# Shaping an antibody to fit a strand of PqqD

One glutamate stands out on PqqD, the pyrroloquinoline quinone biosynthesis peptide chaperone from Pseudomonadota. It sits in a short loop between two strands, and two heavy-chain loops of our starting antibody Fv gather around it. Every structure and binding outcome here is computed, with nothing measured at the bench.

The target sequence is: MDNESSAPDQPTLHRAFHVNSHYRLQWEEAQQCHVLLYPEGMVRLSATATEILQRCLEPVTLSALVTRLCAAFADAPADVIAQDVEEFVADALQQGWLVDAG

The starting antibody is: VH: QVQLVQSGGGVVQPRRSLRLSCAASGFTFSNIAMHWVRQAPGKGLEWVAVIWHDGSKKYYADSVKGRFTVSRDNSKNTLYLQMNSLRAEDTSVYYCAREFIIIDYETGTETFLATWGQGTLVTVSS VL: QPVLTQPPSASGSPGQRVTISCSGSSSIIDGSSVNWYQQLPGTAPKLLIYSYSSRASGVPDRFSGSKSGTSASLAISGLQSEDEAVYYCAAQLSSLESPGVFGGGTKLTVL

Antibody residues carry H: for the heavy chain or L: for the light, and target residues have no prefix. Numbering is sequential along each chain.

That glutamate is Glu40. CDR-H1, the first heavy-chain binding loop, rests against it, while CDR-H3 runs alongside Glu40 to Arg44, joined by backbone hydrogen bonds. The light chain's CDR-L2 meets a helix at Ala30 and Gln31. Each round mutates the parent, meaning the best design so far.

## 1. H:E99G

Can I order H:E99G without worrying about losing binding? No, predicted binding drops, and the parent stays.

H:Glu99, in CDR-H3, only grazes Glu40, and so does glycine, so the contacts don't explain the loss. Glycine may make the loop too flexible.

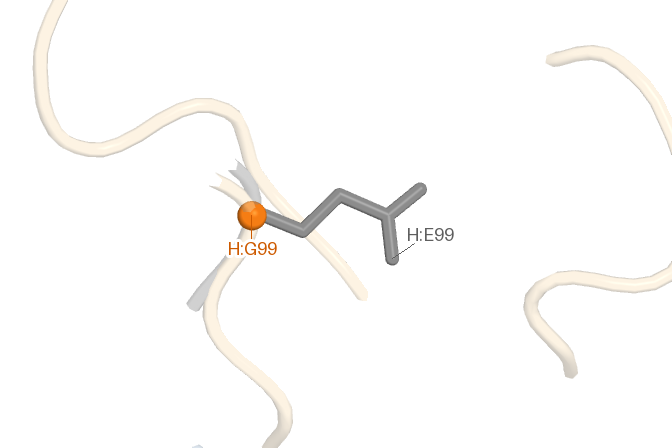
H:E99G is shown with the old side chain gray and the new one orange; target residues, blue in these close-ups, are too distant to appear here. Dashes in these pictures mark polar contacts in a single prediction; the description keeps to bonds found in a majority of the models.

## 2. H:Y105R

Does the H:Y105R variant outperform the parent? It is predicted to, and it becomes the new parent.

In CDR-H3, H:Tyr105 hydrogen-bonds to Gln95 and leans on Trp97. Arginine trades both for a salt bridge with Asp91. The charge pair seems to outweigh those contacts, along with the packing that L:Ser54 loses against Ala30.

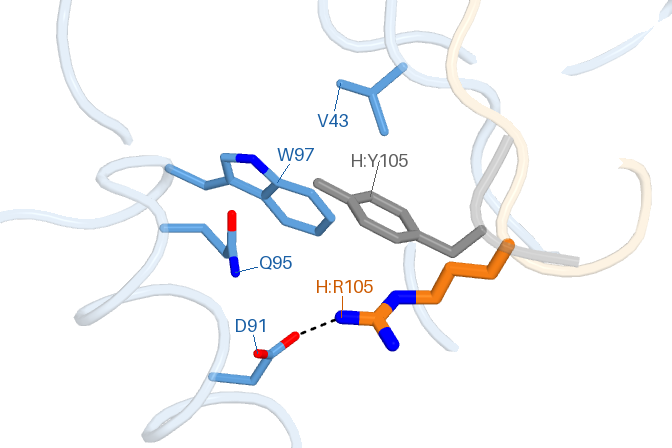
H:Y105R is shown with Val43, Asp91, Gln95 and Trp97.

## 3. H:I32Y

How does H:I32Y rate as a modification? It is very harmful, by the prediction.

H:Ile32 in CDR-H1 sits against Glu40. With tyrosine there, the antibody cannot be placed reliably on the target. The larger ring may crowd the Glu40 loop, though there are no dependable contacts to confirm that.

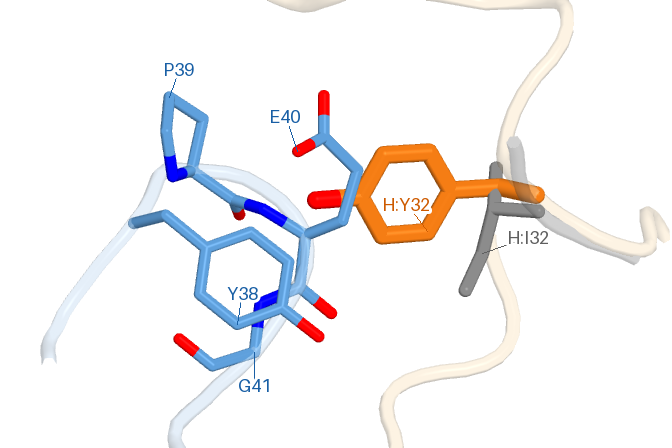
H:I32Y is laid onto the parent's pose beside Tyr38, Pro39, Glu40 and Gly41.

## 4. H:N31H

If we make H:N31H, does binding suffer? Yes, modelled binding suffers badly.

H:Asn31, also in CDR-H1, only brushes Glu40 in this parent, and histidine makes no lasting contact. So small a change in contacts doesn't account for so large a loss.

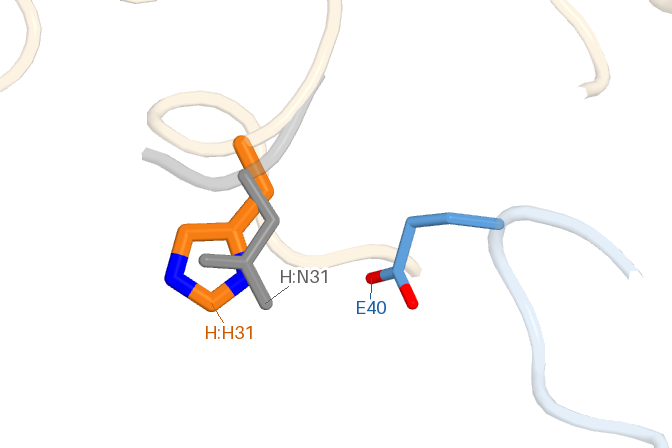
H:N31H is shown with Glu40.

## 5. H:I101E, H:R105Y, H:A114S and L:I29F

Is combining H:I101E, H:R105Y, H:A114S and L:I29F harmful or helpful? It is predicted to help, and all four carry forward.

H:Glu101 keeps isoleucine's backbone bonds to Glu40 and Met42, and adds packing and a hydrogen bond with Tyr38, whose hydroxyl is a natural partner for a carboxylate. The restored H:Tyr105 gives up the Asp91 salt bridge to bond with Gln95 and lie against Val43 and Trp97. Elsewhere, H:Ile102 gains contact with Gln31, and L:Ser54 loses its bond to the Ala30 backbone.

The mutated positions H:114 in CDR-H3 and L:29 in CDR-L1 have no stable target contact before or after. Since everything changes together, no single mutation earns the credit.

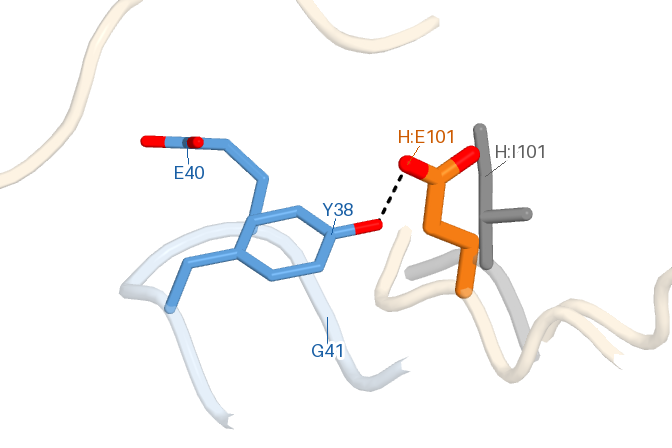
H:I101E is shown with Tyr38, Glu40 and Gly41.

## 6. H:Y105M

Can I order H:Y105M without giving up binding? Yes, binding is expected to hold steady, though with no gain the parent keeps tyrosine.

Methionine loses the ring's contacts with Val43 and Gln95 and only skims Trp97. Those contacts apparently contribute less than their appearance suggests.

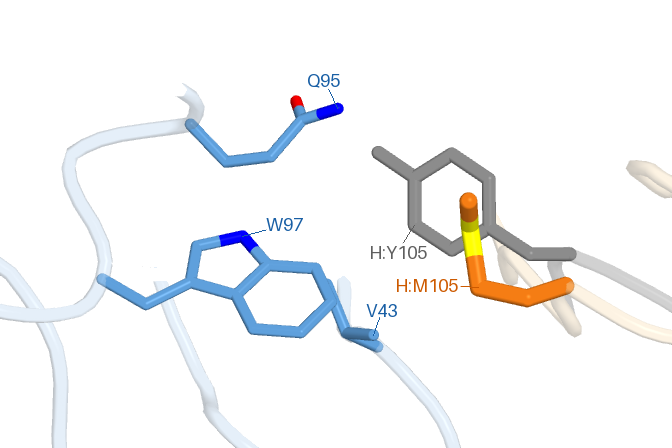
H:Y105M is shown with Val43, Gln95 and Trp97.

## 7. H:E101T

Is it fair to say that H:E101T beats the parent? No, it is predicted to underperform.

Threonine preserves the backbone bonds to Glu40 and Met42 but loses glutamate's packing and hydrogen bond with Tyr38, probably because it is too short. H:Ile102 also loses Gln31. This suggests that reaching Tyr38 is worthwhile.

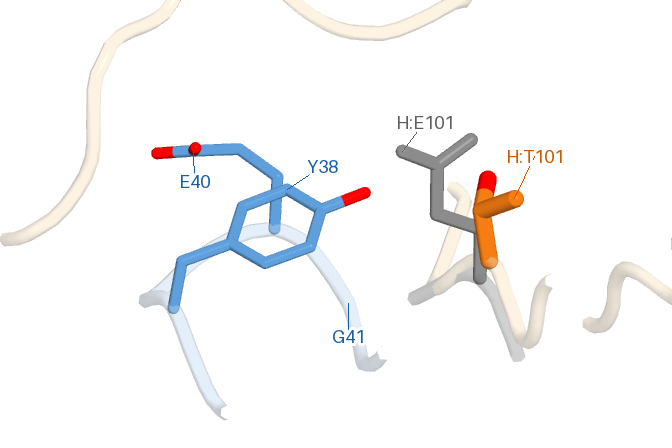
H:E101T is shown with Tyr38, Glu40 and Gly41.

## 8. H:I102L

How should we rate H:I102L? It is most likely harmful, as computed binding weakens.

Isoleucine and leucine both nestle against Gln31, Met42 and Arg44, so the contacts offer no explanation. Isoleucine branches nearer the backbone and favors extended conformations, which may suit this strand-like stretch of CDR-H3.

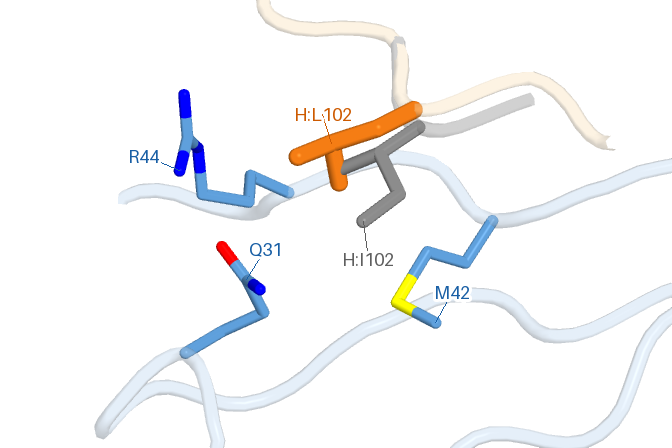
H:I102L is shown with Gln31, Met42 and Arg44.

## 9. H:F27Y, H:E99D, H:F100Y and H:D104T

Would binding suffer with H:F27Y, H:E99D, H:F100Y and H:D104T together? Yes, predicted binding falls sharply.

In CDR-H1, H:Phe27 lies against Pro39 and Glu40, whereas tyrosine just grazes Pro39. In CDR-H3, H:Asp99 loses a faint touch on Glu40, and H:Tyr100 keeps Glu40 and Gly41 but loses Met42. H:Thr104 still rests on Arg44, with a hydrogen bond replacing the salt bridge.

H:Tyr105 leaves Val43 and gains contacts with Phe88, Asp91 and the Arg44 backbone, while H:Ile102 loses Gln31. The missing salt bridge and Met42 packing are plausible causes, but neither is isolated.

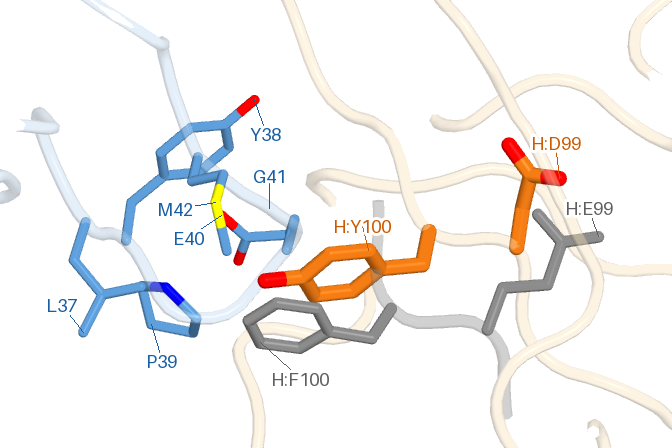
H:F100Y and H:E99D are shown with the target from Leu37 to Met42.

## 10. H:R98S

Does H:R98S hurt or help? It helps in the model, and the variant becomes the parent.

H:Arg98, at the base of CDR-H3, hydrogen-bonds to the Pro39 backbone. Serine has no steady hold on the target, but the framework residue H:Val2 now settles against Pro39. Removing a bulky, charged side chain may allow a closer nonpolar fit that is worth more than the bond.

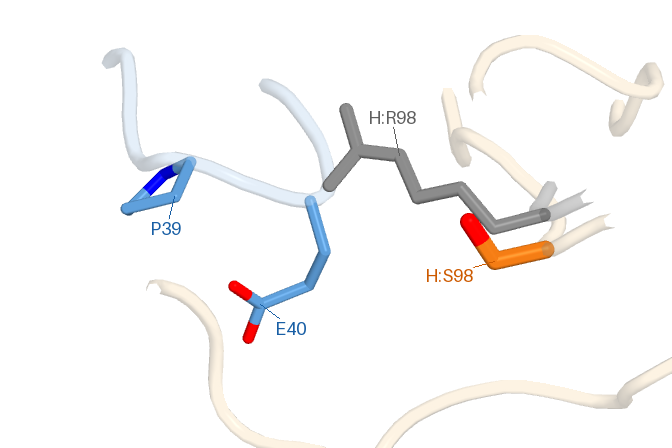
H:R98S is shown with Pro39 and Glu40.

## 11. H:F100Y, H:I102K, H:I103L and L:Y50W

Can I safely order H:F100Y, H:I102K, H:I103L and L:Y50W together? No, binding is expected to drop steeply.

In the parent, the three heavy-chain residues cover Glu40 through Arg44, and H:Ile102 also touches Gln31. The framework residue L:Tyr50 hydrogen-bonds to that glutamine. The variant yields no trustworthy binding arrangement. Lysine may be repelled by Arg44, but any of the four mutations could contribute.

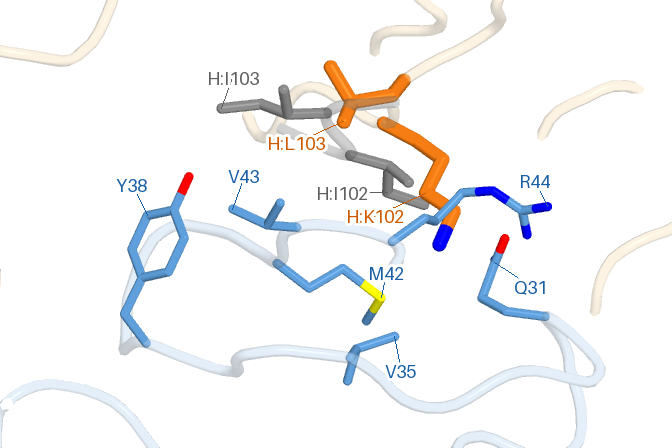
H:I103L and H:I102K are laid onto the parent's pose near Gln31, Val35, Tyr38, Met42, Val43 and Arg44.

## 12. H:I103H

Does H:I103H bind better than the parent? No, its modelled binding is weaker.

Like isoleucine, histidine makes backbone bonds with Met42 and Arg44 and touches Val43. It adds a hydrogen bond to Tyr38, but H:Glu101 loses its own bond and packing there, and H:Tyr105 loses Val43. The new bond seems to come at the neighbors' expense.

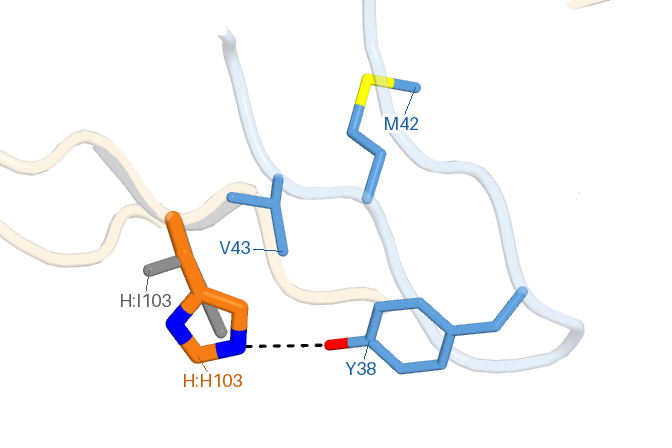
H:I103H is shown with Tyr38, Met42 and Val43.

## 13. H:I103W

What is the verdict on H:I103W? It is predicted to be harmful.

Tryptophan retains isoleucine's backbone bonds and Val43 contact. However, H:Glu101 stops packing against Tyr38, and H:Tyr105 loses Val43 and Gln95. Both rings tried here disturb the same neighbors, suggesting that a compact aliphatic side chain fits between them better.

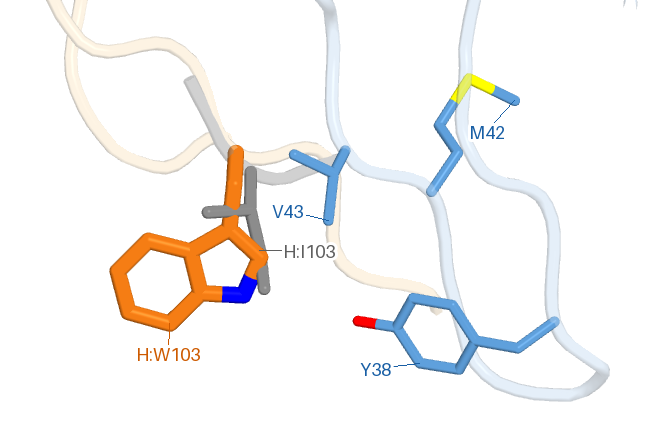
H:I103W is shown with Tyr38, Met42 and Val43.

## 14. H:F100N

Would H:F100N cost us binding? Yes, the computed loss is large.

H:Phe100 spreads across Glu40, Gly41 and Met42. Asparagine still touches Glu40 and bonds to the Gly41 backbone, but misses Met42. H:Asn31 lets go of Glu40 and H:Ile102 of Gln31, although H:Thr28 gains a bond to Glu40. The new polar contacts seem a poor substitute for a broad nonpolar ring.

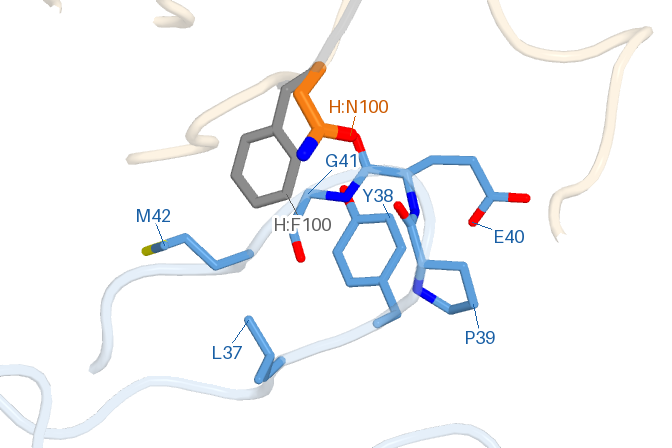
H:F100N is shown with the target from Leu37 to Met42.

## 15. H:E101Q

Is H:E101Q harmful or helpful? Apparently neither: predicted binding is about level, and glutamate stays.

Glutamine reproduces the backbone bonds to Glu40 and Met42, plus the packing and hydrogen bond with Tyr38. Taken with the threonine result, this suggests that reach and hydrogen bonding matter more here than charge.

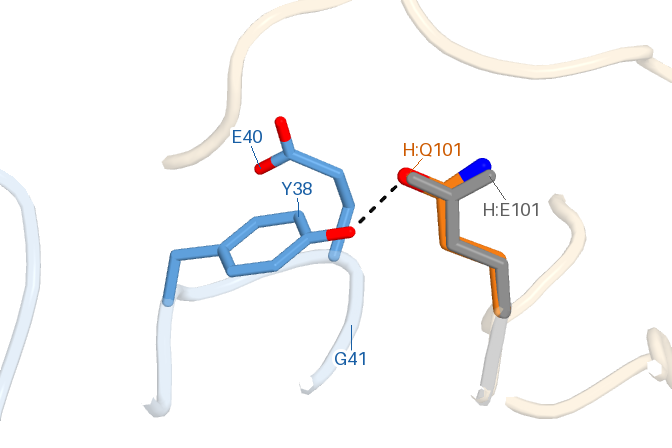
H:E101Q is shown with Tyr38, Glu40 and Gly41.

## 16. L:A56Q

Can I order L:A56Q and keep binding? Yes, modelled binding holds steady, and the parent is unchanged.

Neither alanine nor glutamine makes a persistent target contact from this CDR-L2 position, which fits the neutral result.

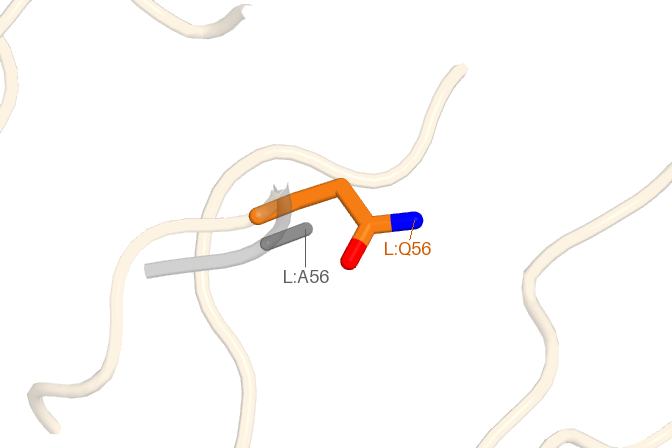
L:A56Q is shown with no target residue near enough to draw.

## 17. H:F27Q, H:I102E, H:D104Y and L:R55F

Does a variant with H:F27Q, H:I102E, H:D104Y and L:R55F outperform the parent? No, it is predicted to fall far short.

In the parent, H:Phe27 meets Glu40, H:Ile102 lies against Gln31, Met42 and Arg44, and H:Asp104 forms the Arg44 salt bridge. L:Arg55 in CDR-L2 only brushes Ala30. The variant has no reliable placement. Replacing two hydrophobic side chains and a charge partner may be too much, but the blame cannot be divided.

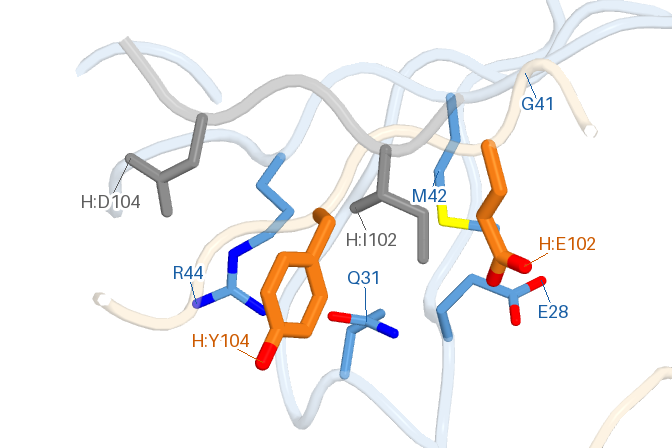
H:I102E and H:D104Y are laid onto the parent's pose near Glu28, Gln31, Gly41, Met42 and Arg44.

## 18. H:N31E

If we make H:N31E, does binding suffer? Yes, it is expected to weaken, so asparagine stays.

In this parent, H:Asn31 rests against Glu40 and hydrogen-bonds to it. Glutamate instead brings two negative charges together, and a new bond from H:Thr28 to Glu40 apparently fails to compensate. Since histidine also fares poorly, asparagine's small amide probably matters beyond simply avoiding repulsion.

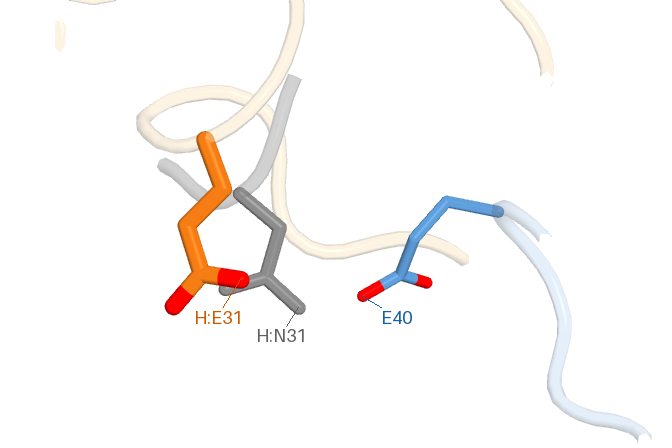
H:N31E is shown with Glu40.

## What PqqD wants from a binder

The best design is the parent from round 10, with far better predicted binding than the start and a confidently modelled interface. It carries H:R98S, H:I101E, H:A114S and L:I29F.

Its sequence is: VH: QVQLVQSGGGVVQPRRSLRLSCAASGFTFSNIAMHWVRQAPGKGLEWVAVIWHDGSKKYYADSVKGRFTVSRDNSKNTLYLQMNSLRAEDTSVYYCASEFEIIDYETGTETFLSTWGQGTLVTVSS VL: QPVLTQPPSASGSPGQRVTISCSGSSSIFDGSSVNWYQQLPGTAPKLLIYSYSSRASGVPDRFSGSKSGTSASLAISGLQSEDEAVYYCAAQLSSLESPGVFGGGTKLTVL

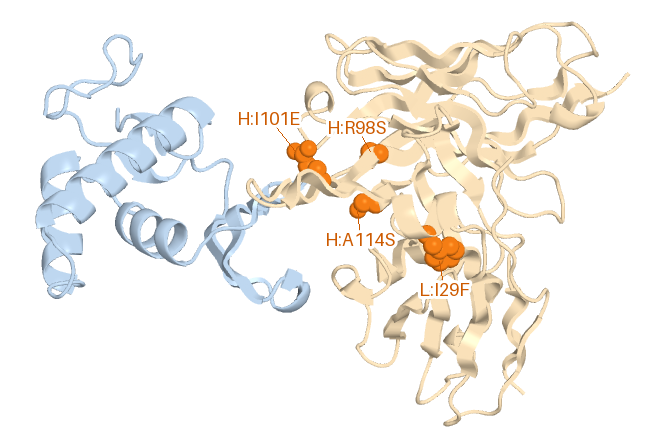
The final complex shows the target in pale blue and the antibody in pale orange, with side chains that differ from the start as orange spheres.

The predictions favor a CDR-H3 that pairs its backbone with Glu40, Met42 and Arg44. Along it, they prefer phenylalanine at H:100, a long hydrogen-bonding side chain such as glutamate or glutamine at H:101 to reach Tyr38, and isoleucine at H:102 and H:103. H:Asp104 supplies a charge partner for Arg44, although its contribution is never tested alone.

Around Glu40, they favor keeping H:Asn31 and H:Ile32, and near Pro39 they prefer a small serine to arginine at H:98. H:105 is more forgiving: methionine matches tyrosine, and arginine beats it in the starting design.

The changes to avoid, by these predictions, are glycine at H:99, a small polar residue at H:100, rings at H:32 or H:103, and histidine or a negative charge at H:31. An extra hydrogen bond looks like a poor bargain when it disturbs the packing along the strand.